Biochemist: The target is a poly A polymerase head domain-containing protein, possibly just one domain of it: MKIDLSKLNYSFKKKPVLVGGGAMEYYGLRKSGKDIDFVAHDDDVFELIKLYPHRVKDLFGDLGVCPHIFEIWRTICYFDYSYYKENAIEKDDYYIISLEKLLVMKALAMKKAKYLKDVHLITEHILSNQGLKYEEQRRLNKRILSQIENIVYIEKTD

The starting design is a 64-residue minibinder with two helices: MPRRRGRSLEEIRRLVTRVLDEADEEILEAYREYARKGSLRALRREVLRIAKEALREAFELLSE

Modelled complex:
Amino acid sequence: MKIDLSKLNYSFKKKPVLVGGGAMEYYGLRKSGKDIDFVAHDDDVFELIKLYPHRVKDLFGDLGVCPHIFEIWRTICYFDYSYYKENAIEKDDYYIISLEKLLVMKALAMKKAKYLKDVHLITEHILSNQGLKYEEQRRLNKRILSQIENIVYIEKTD
Amino acid sequence: MPRRRGRSLEEIRRLVTRVLDEADEEILEAYREYARKGSLRALRREVLRIAKEALREAFELLSE
Repeated sequence: MKIDLSKLNYSFKKKPVLVGGGAMEYYGLRKSGKDIDFVAHDDDVFELIKLYPHRVKDLFGDLGVCPHIFEIWRTICYFDYSYYKENAIEKDDYYIISLEKLLVMKALAMKKAKYLKDVHLITEHILSNQGLKYEEQRRLNKRILSQIENIVYIEKTD
Repeated sequence: MPRRRGRSLEEIRRLVTRVLDEADEEILEAYREYARKGSLRALRREVLRIAKEALREAFELLSE
């Protein structure tokens, strides 16, 4: 699972955060679909919009630019780059969303049966680990619970 | 720290699955209400509330 960003013809100012099916594949939960989803910093998204003005997409107030197979989102469910970068796994050219935030993102998008299946796959993964690494998994679960309590709804006025 | 319940992993799986399935139905209803009433702001707040409560309950069960 190695994603080549060079097809965008753009150098990110801040590494984008891999989310969606690409992140599901990274965690070994399922194979990614055809689209590659990222959340990127506003500065990068607005530059990409200048490069690909015909590829702009608005999904329920979430603004994205979707050139080729990529979907580069400013926000997903009003959460922005800063939220999704927190606790993300750093790679050479991008971050990978943390498992707990992937779960939140999939839960917020459950209007599709595919995303409900993804929520169950993540939950199964967590359950499978508890039998072998109980104290480590218990600490992780408590951290996730604390982070859920601190989720801040980000409202865009523009 | 005392354990909350001495449930098996299979029972925890079943309870977590029920919590998540119920939240899915509530989120679908929120989208239907949005389609009727058109308040995107209200939709997003309600979806976040439902998801947070469901995930909170699920992770309490997973933390047993």

What does the site look like?

Structural biologist: It is mostly helical. The target offers hydrophobic side chains such as L103, L108, L127 and I148, charged ones such as E124 and E155, and loops carrying F60, M110 and K111. Every structure and binding effect here is computed rather than measured.

Biochemist: Each trial is compared with the reference, the best design so far. The start has no reliable pose, so its contacts are unknown. What's the verdict on M1->Q/L20->Q, in the binder's opening loop and first helix?

Structural biologist: Unfavourable, with weaker predicted binding. The variant can't be placed reliably either, so no contacts explain the result.

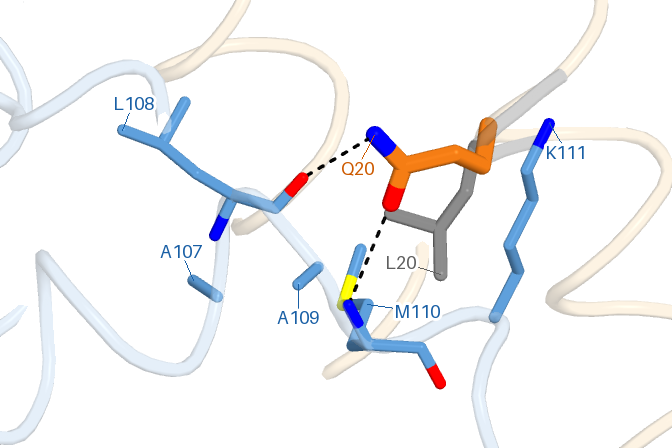
L20->Q near target A107 to K111, with the old binder laid onto the new pose, the old side chain gray, the new one orange and target residues blue. Throughout, dashed lines are the polar contacts of just the one model drawn; a bond that most other predictions lack is treated as absent in the text.

Biochemist: Binder T17, in the first helix, also has no known partners. Say whether T17->V raises binding.

Structural biologist: It doesn't; it is predicted to lower it. Valine replaces a hydroxyl with a methyl, but with the pose still uncertain, the cause is unclear.

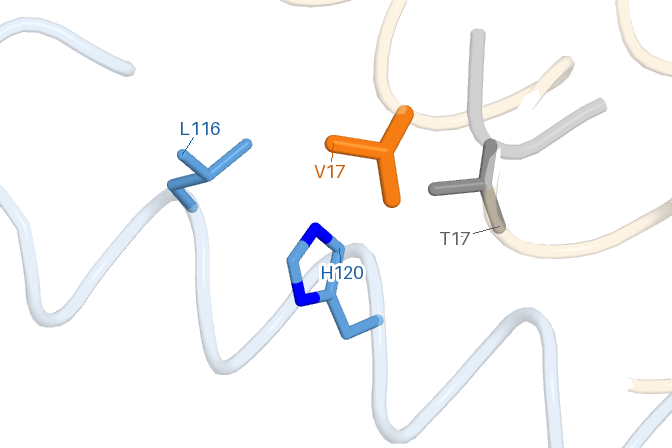
T17->V, shown with target L116 and H120.

Biochemist: Suppose D21->N/D24->Q replaces two aspartates on that helix, their contacts likewise unknown. What happens to binding?

Structural biologist: Predicted binding increases greatly, and this becomes the reference. A definite pose appears, in which binder Q24 hydrogen-bonds to the backbone of target M110 and K111 and rests against K111 and L116. Binder N21 only grazes target L116. Neutral amides are easier to bury than carboxylates and can donate hydrogen bonds, which probably helps, though neither mutation is tested alone.

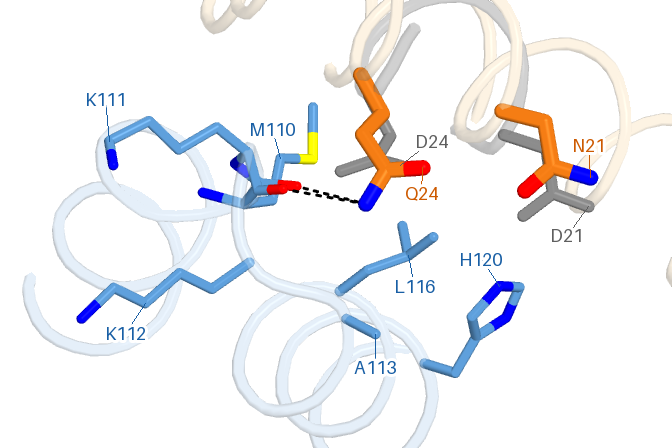
D21->N/D24->Q, with target M110, K111, L116 and H120.

Biochemist: On the second helix, binder L48 touches target L108 and Y153, while F59 sits among target L103, I126, N141, I144 and L145. Does L48->I/F59->E show enhanced affinity over the reference?

Structural biologist: No, predicted affinity is sharply diminished, and the pose becomes uncertain. A charge in the largely hydrophobic pocket around position 59 is the likelier cause, but the mutations come together.

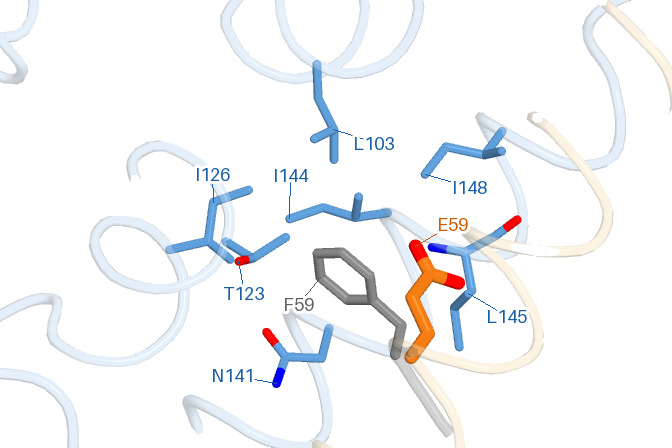
F59->E, laid onto the earlier design's pose, among target L103, I126, I144 and L145.

Biochemist: On the first helix, binder I27 lies against target M110 and K111, and Y31 against target F60 and K111. Would I27->Q/Y31->W hurt how the binder sticks?

Structural biologist: No, it is predicted to help, and both mutations are carried forward. Binder Q27 still touches target M110 and adds hydrogen bonds to the backbone of A107, M110 and K111. W31 keeps the tyrosine's partners. The gain could come from satisfying that exposed backbone, from the broader ring, or both.

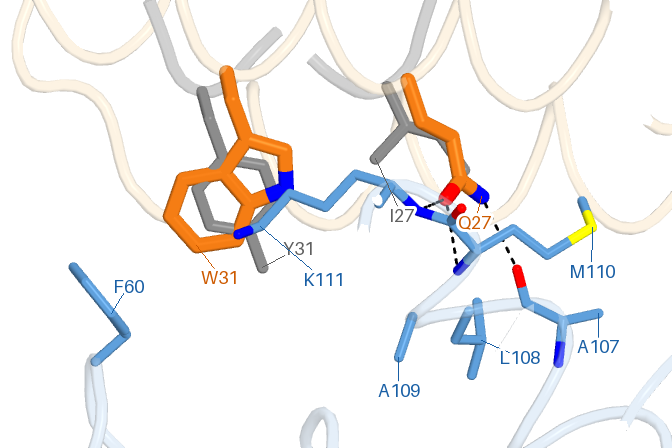
I27->Q/Y31->W, with target F60 and A107 to K111.

Biochemist: Binder L9, early in the first helix, contacts target L127. Could you check whether L9->E gives the target a stronger partner?

Structural biologist: The prediction is an equivalent one, so the reference stays. Glutamate still reaches target L127, perhaps through its methylenes. Farther off, binder K52 and R56 lose touch with target I148 and L145, at no evident cost.

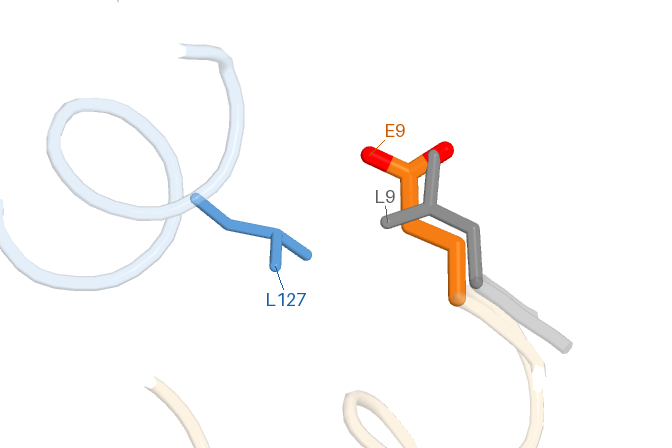
L9->E beside target L127.

Biochemist: Binder R3, in the opening loop, just brushes target Y134, and R56, on the second helix, meets target L145. What's the verdict on R3->F/R56->L?

Structural biologist: Neutral. Predicted binding is about unchanged, and neither is kept. F3 finds no lasting partner. L56 spreads over target L145, I148 and E149, but binder K52 loses target I148, so one contact may simply replace another.

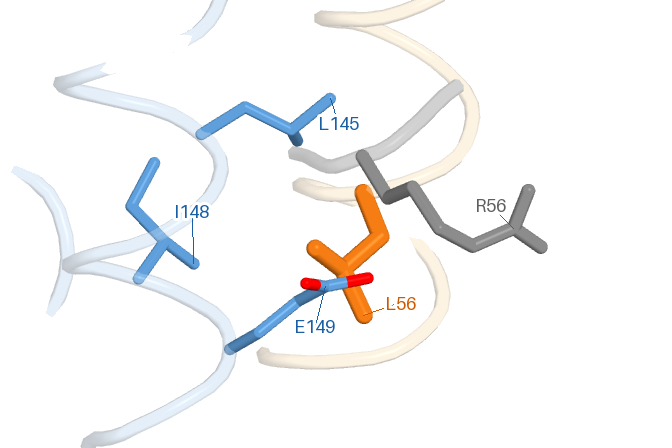
R56->L, with target L145, I148 and E149.

Biochemist: Binder V16 skims target T123, Q27 bonds to the target backbone at A107, M110 and K111, and L40, on the second helix, touches target F60. Say whether V16->S/Q27->Y/L40->H raises binding.

Structural biologist: It doesn't; computed binding falls steeply. S16 lightly touches target H120 and T123, and H40 stays on target F60. Y27 lies against target M110 and K111 but bonds to the backbone of L108 instead. Binder Q24, Y34 and A51 also lose contacts. Disrupting the glutamine's network plausibly matters, though all three mutations could contribute.

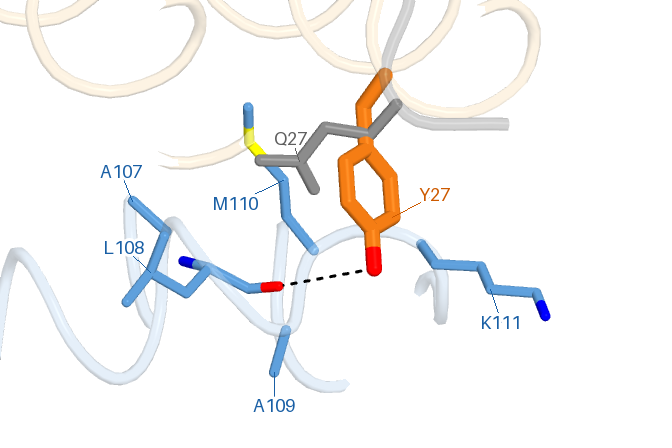
Q27->Y beside target A107 to K111.

Biochemist: Binder F59 now occupies the pocket formed by target L103, T123, I126, N141, I144 and L145. What happens to binding with F59->M alone?

Structural biologist: Predicted binding increases, and M59 joins the reference. It keeps target I126, N141, I144 and L145 while giving up L103 and T123. Extra contact therefore isn't the explanation; a flexible, unbranched hydrophobic chain may fit with less strain than a rigid ring.

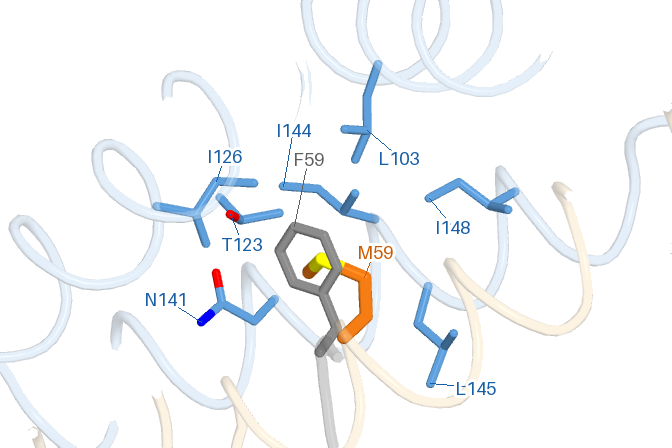
F59->M among target L103, T123, I126, N141, I144 and L145.

Biochemist: Binder L62, late in the second helix, touches target T123 and L127, and its backbone bonds to target Q130. The terminal E64 has no steady partner. Does L62->Y/E64->Y show enhanced affinity?

Structural biologist: No, modelled affinity is comparable, and the reference stands. Y62 covers target T123, E124 and L127 without the Q130 bond, and Y64 stays free. Binder L9 and R13 lose target L127, and T17 loses target H120. The ring seems tolerated, perhaps offsetting those losses.

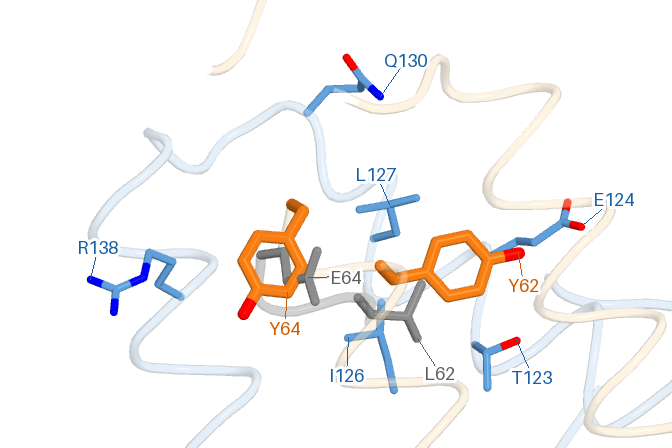
L62->Y/E64->Y, with target T123, E124, L127 and Q130.

Biochemist: Binder L48 rests on target L108, V152 and Y153, and R56 now on target E149. Would L48->A/R56->K hurt?

Structural biologist: No, no real effect is predicted, and neither is adopted. A48 only grazes target L108, I151 and V152. However, binder K56 touches target I148, and both it and binder K52 form salt bridges with target E149, while binder R41 and R45 reach target Y153. These may compensate for the lost packing.

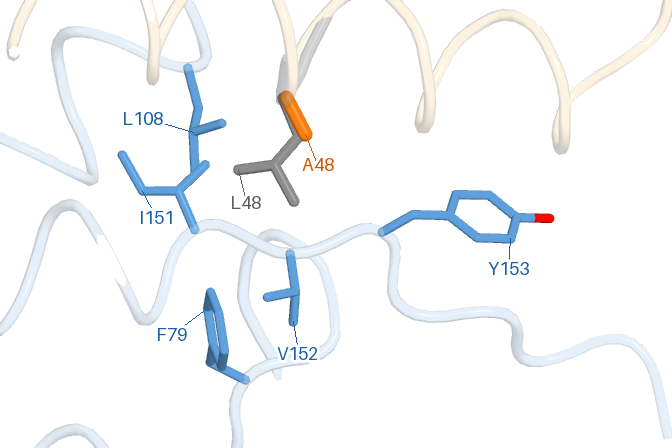
L48->A, with target L108, I151, V152 and Y153.

Biochemist: Binder L48 has those same partners, K52 touches target E149 and bonds to the backbone of target I151, and K37, on the first helix, has no stable contact. Does K37->T/L48->I/K52->A give the target a stronger partner?

Structural biologist: Yes, a stronger one by prediction, and all three are carried forward. I48 nestles among target F79, L108, I151, V152 and E155. A52 brushes target I148 and V152, T37 stays free, and binder R44 gains a salt bridge to target D158. Isoleucine may fit well beside a smaller neighbour, though its share isn't isolated. Its presence here also points to F59->E as the trouble in that earlier pairing.

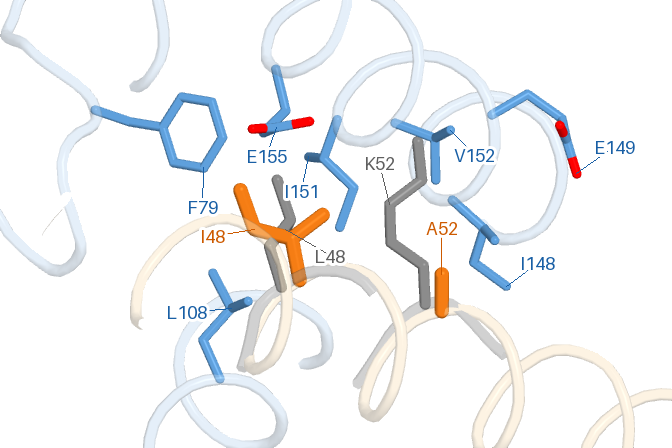
L48->I/K52->A, with target F79, L108, I148, I151, V152 and E155.

Biochemist: Binder A23, on the first helix, skims target M110, and M59 sits among target I126, N141, I144 and L145. What's the verdict on A23->V/M59->V?

Structural biologist: Unfavourable, with far weaker predicted binding. V23 settles against target M110, but V59 no longer reaches target I126. Binder R44 loses its salt bridge, and binder I48 loses target F79 and V152. Valine is probably too short for the pocket, though added bulk at 23 could also shift the binder.

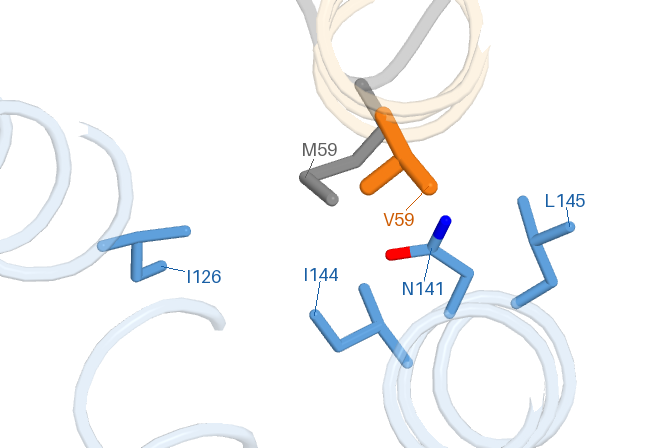
M59->V, with target I126, N141, I144 and L145.

Biochemist: Binder R41, on the second helix, bonds to the backbone of target D158, and A52 hardly reaches target I148 and V152. Say whether R41->N/A52->Y raises binding.

Structural biologist: It doesn't; it lowers computed binding. N41 hydrogen-bonds to target E155, and Y52 lies on target I148 and I151. But binder R44 switches its salt bridge from target D158 to target D62, and binder R45 loses its packing against target E155. That rearrangement may cost more than the new contacts provide.

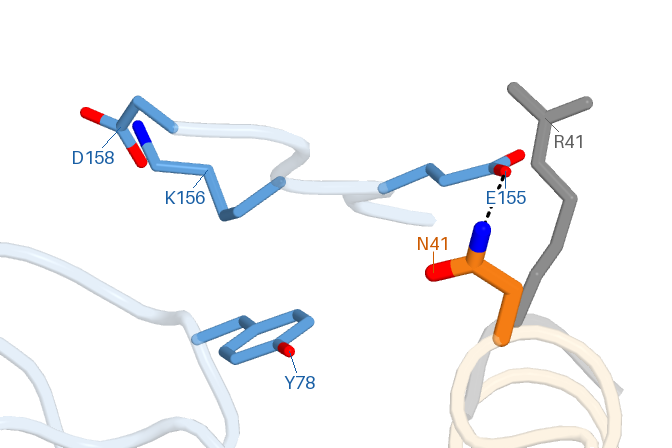
R41->N, with target Y78, E155, K156 and D158.

Biochemist: Binder Q27 holds the target backbone, M59 fills its pocket, and L55, a turn from M59, contacts target L103, V104, A107 and I148. What happens to binding with Q27->A/L55->V/M59->I?

Structural biologist: Predicted binding decreases. A27 touches target K111 without the hydrogen bonds, V55 keeps only target L103 and I148, and I59 loses target I126. Each side chain has a shorter reach, so any of them could be responsible.

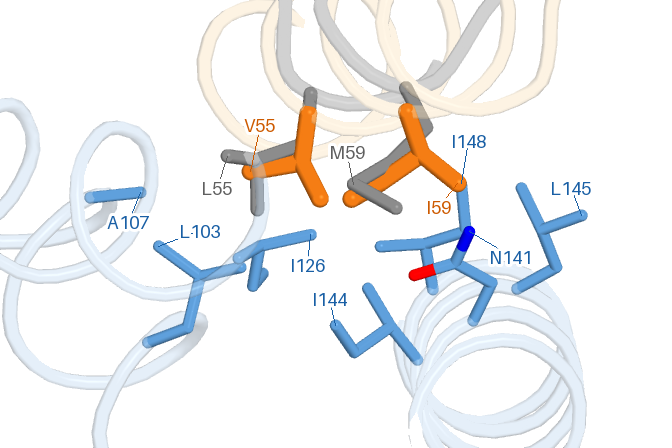
L55->V/M59->I, with target L103, A107, I126, I144, L145 and I148.

Biochemist: Binder L20, midway along the first helix, lies among target M110, L116, V119 and H120. Does L20->R show enhanced affinity?

Structural biologist: No, modelled affinity is greatly diminished. R20 keeps target V119 and H120 and hydrogen-bonds to the histidine, but leaves M110 and L116. Binder T17 and M59 also lose contacts. The new bond probably can't repay putting a charge in this hydrophobic patch, which fits the earlier setback involving polar L20->Q.

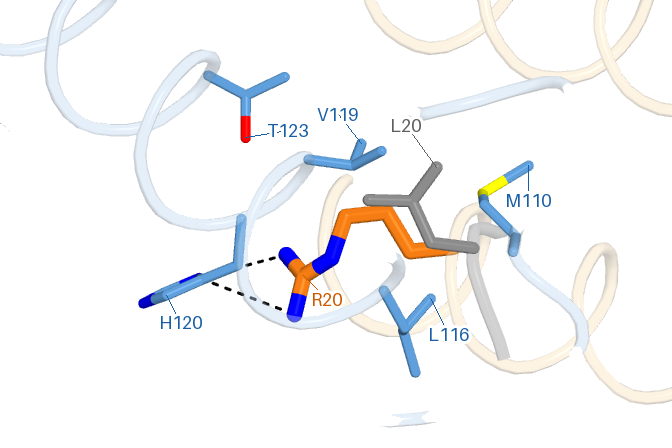
L20->R, with target M110, L116, V119 and H120.

Biochemist: Binder Q27 bonds to the backbone of target A107, M110 and K111, while L62 now rests on target T123, I126 and L127. Would Q27->I/L62->H hurt?

Structural biologist: Yes, it's predicted to hurt badly, leaving no dependable pose to inspect. Isoleucine can't make glutamine's side-chain bonds, and histidine is more polar than leucine. An earlier reference holds its pose with I27, so histidine may share the blame.

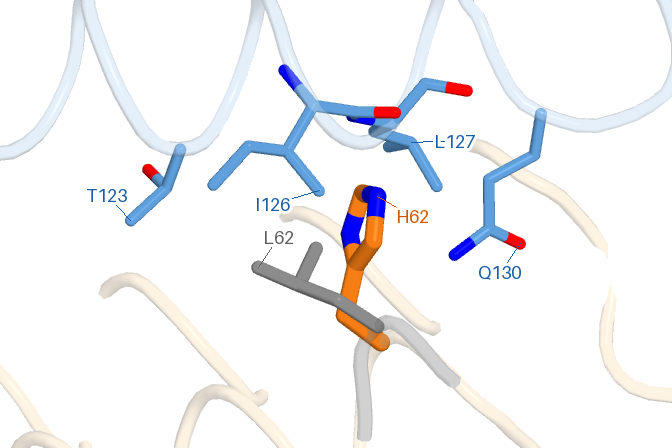
L62->H, laid onto the earlier design's pose, with target T123, I126, L127 and Q130.

Biochemist: Binder L62 has those same partners, plus its backbone bond to target Q130. Could you check whether L62->G alone gives the target a stronger partner?

Structural biologist: A much weaker one is predicted. G62 only grazes target L127, the Q130 bond goes, and binder R13, I48 and M59 lose contacts too. Glycine removes the hydrophobic side chain and may also fray the helix end.

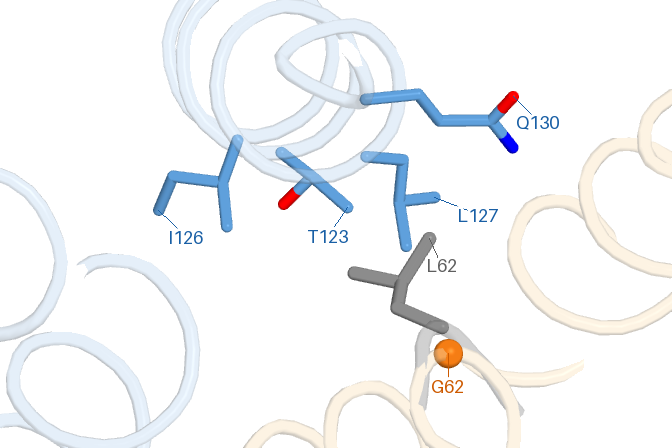
L62->G, with target T123, I126, L127 and Q130.

Biochemist: Binder R44, on the second helix, leans on target Y78 and forms a salt bridge with target D158. What's the verdict on R44->V?

Structural biologist: Unfavourable, with weaker computed binding. V44 still touches target Y78, but the salt bridge is gone and binder I48 loses target V152. Arginine's length and charge probably both matter here.

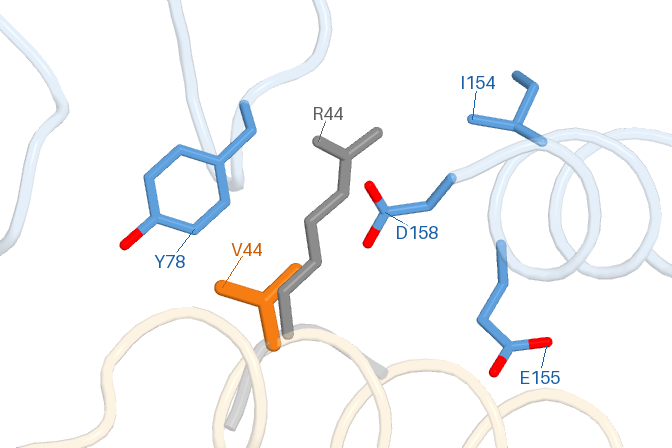
R44->V, with target Y78, I154, E155 and D158.

Biochemist: Which design is best overall?

Structural biologist: The one carrying D21->N/D24->Q/I27->Q/Y31->W/K37->T/L48->I/K52->A/F59->M, which has a confidently modelled interface and far better predicted binding than the start: MPRRRGRSLEEIRRLVTRVLNEAQEEQLEAWREYARTGSLRALRREVIRIAAEALREAMELLSE

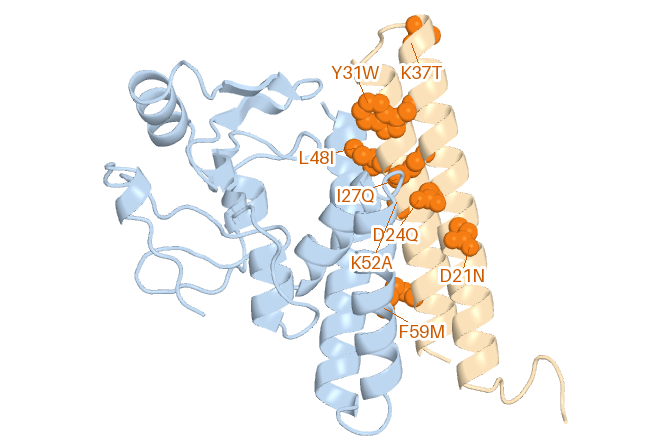
The final complex, with the target pale blue, the binder pale orange and side chains that differ from the start as orange spheres.

Biochemist: So what does this target want from a binder?

Structural biologist: The predictions favor hydrophobic anchors on both helices: leucine at binder position 20 against target M110, L116 and V119, flexible methionine at 59 reaching target I126, and leucine at 62 on target L127, where tyrosine also seems tolerated. Binder I48 and L55 extend that packing, and binder W31 covers target F60. Glutamines at 24 and 27 hold the target backbone around M110 and K111, although support for these and for 31, 48 and 55 comes from combined mutations. Arginine at 44 pairs with target D158.

They argue against charge at binder positions 20 or 59, glycine at 62 and valine at 44, and, less certainly, against beta-branched residues at 59 or giving up the glutamine at 27. Binder positions 3, 9, 56 and 64 appear more forgiving.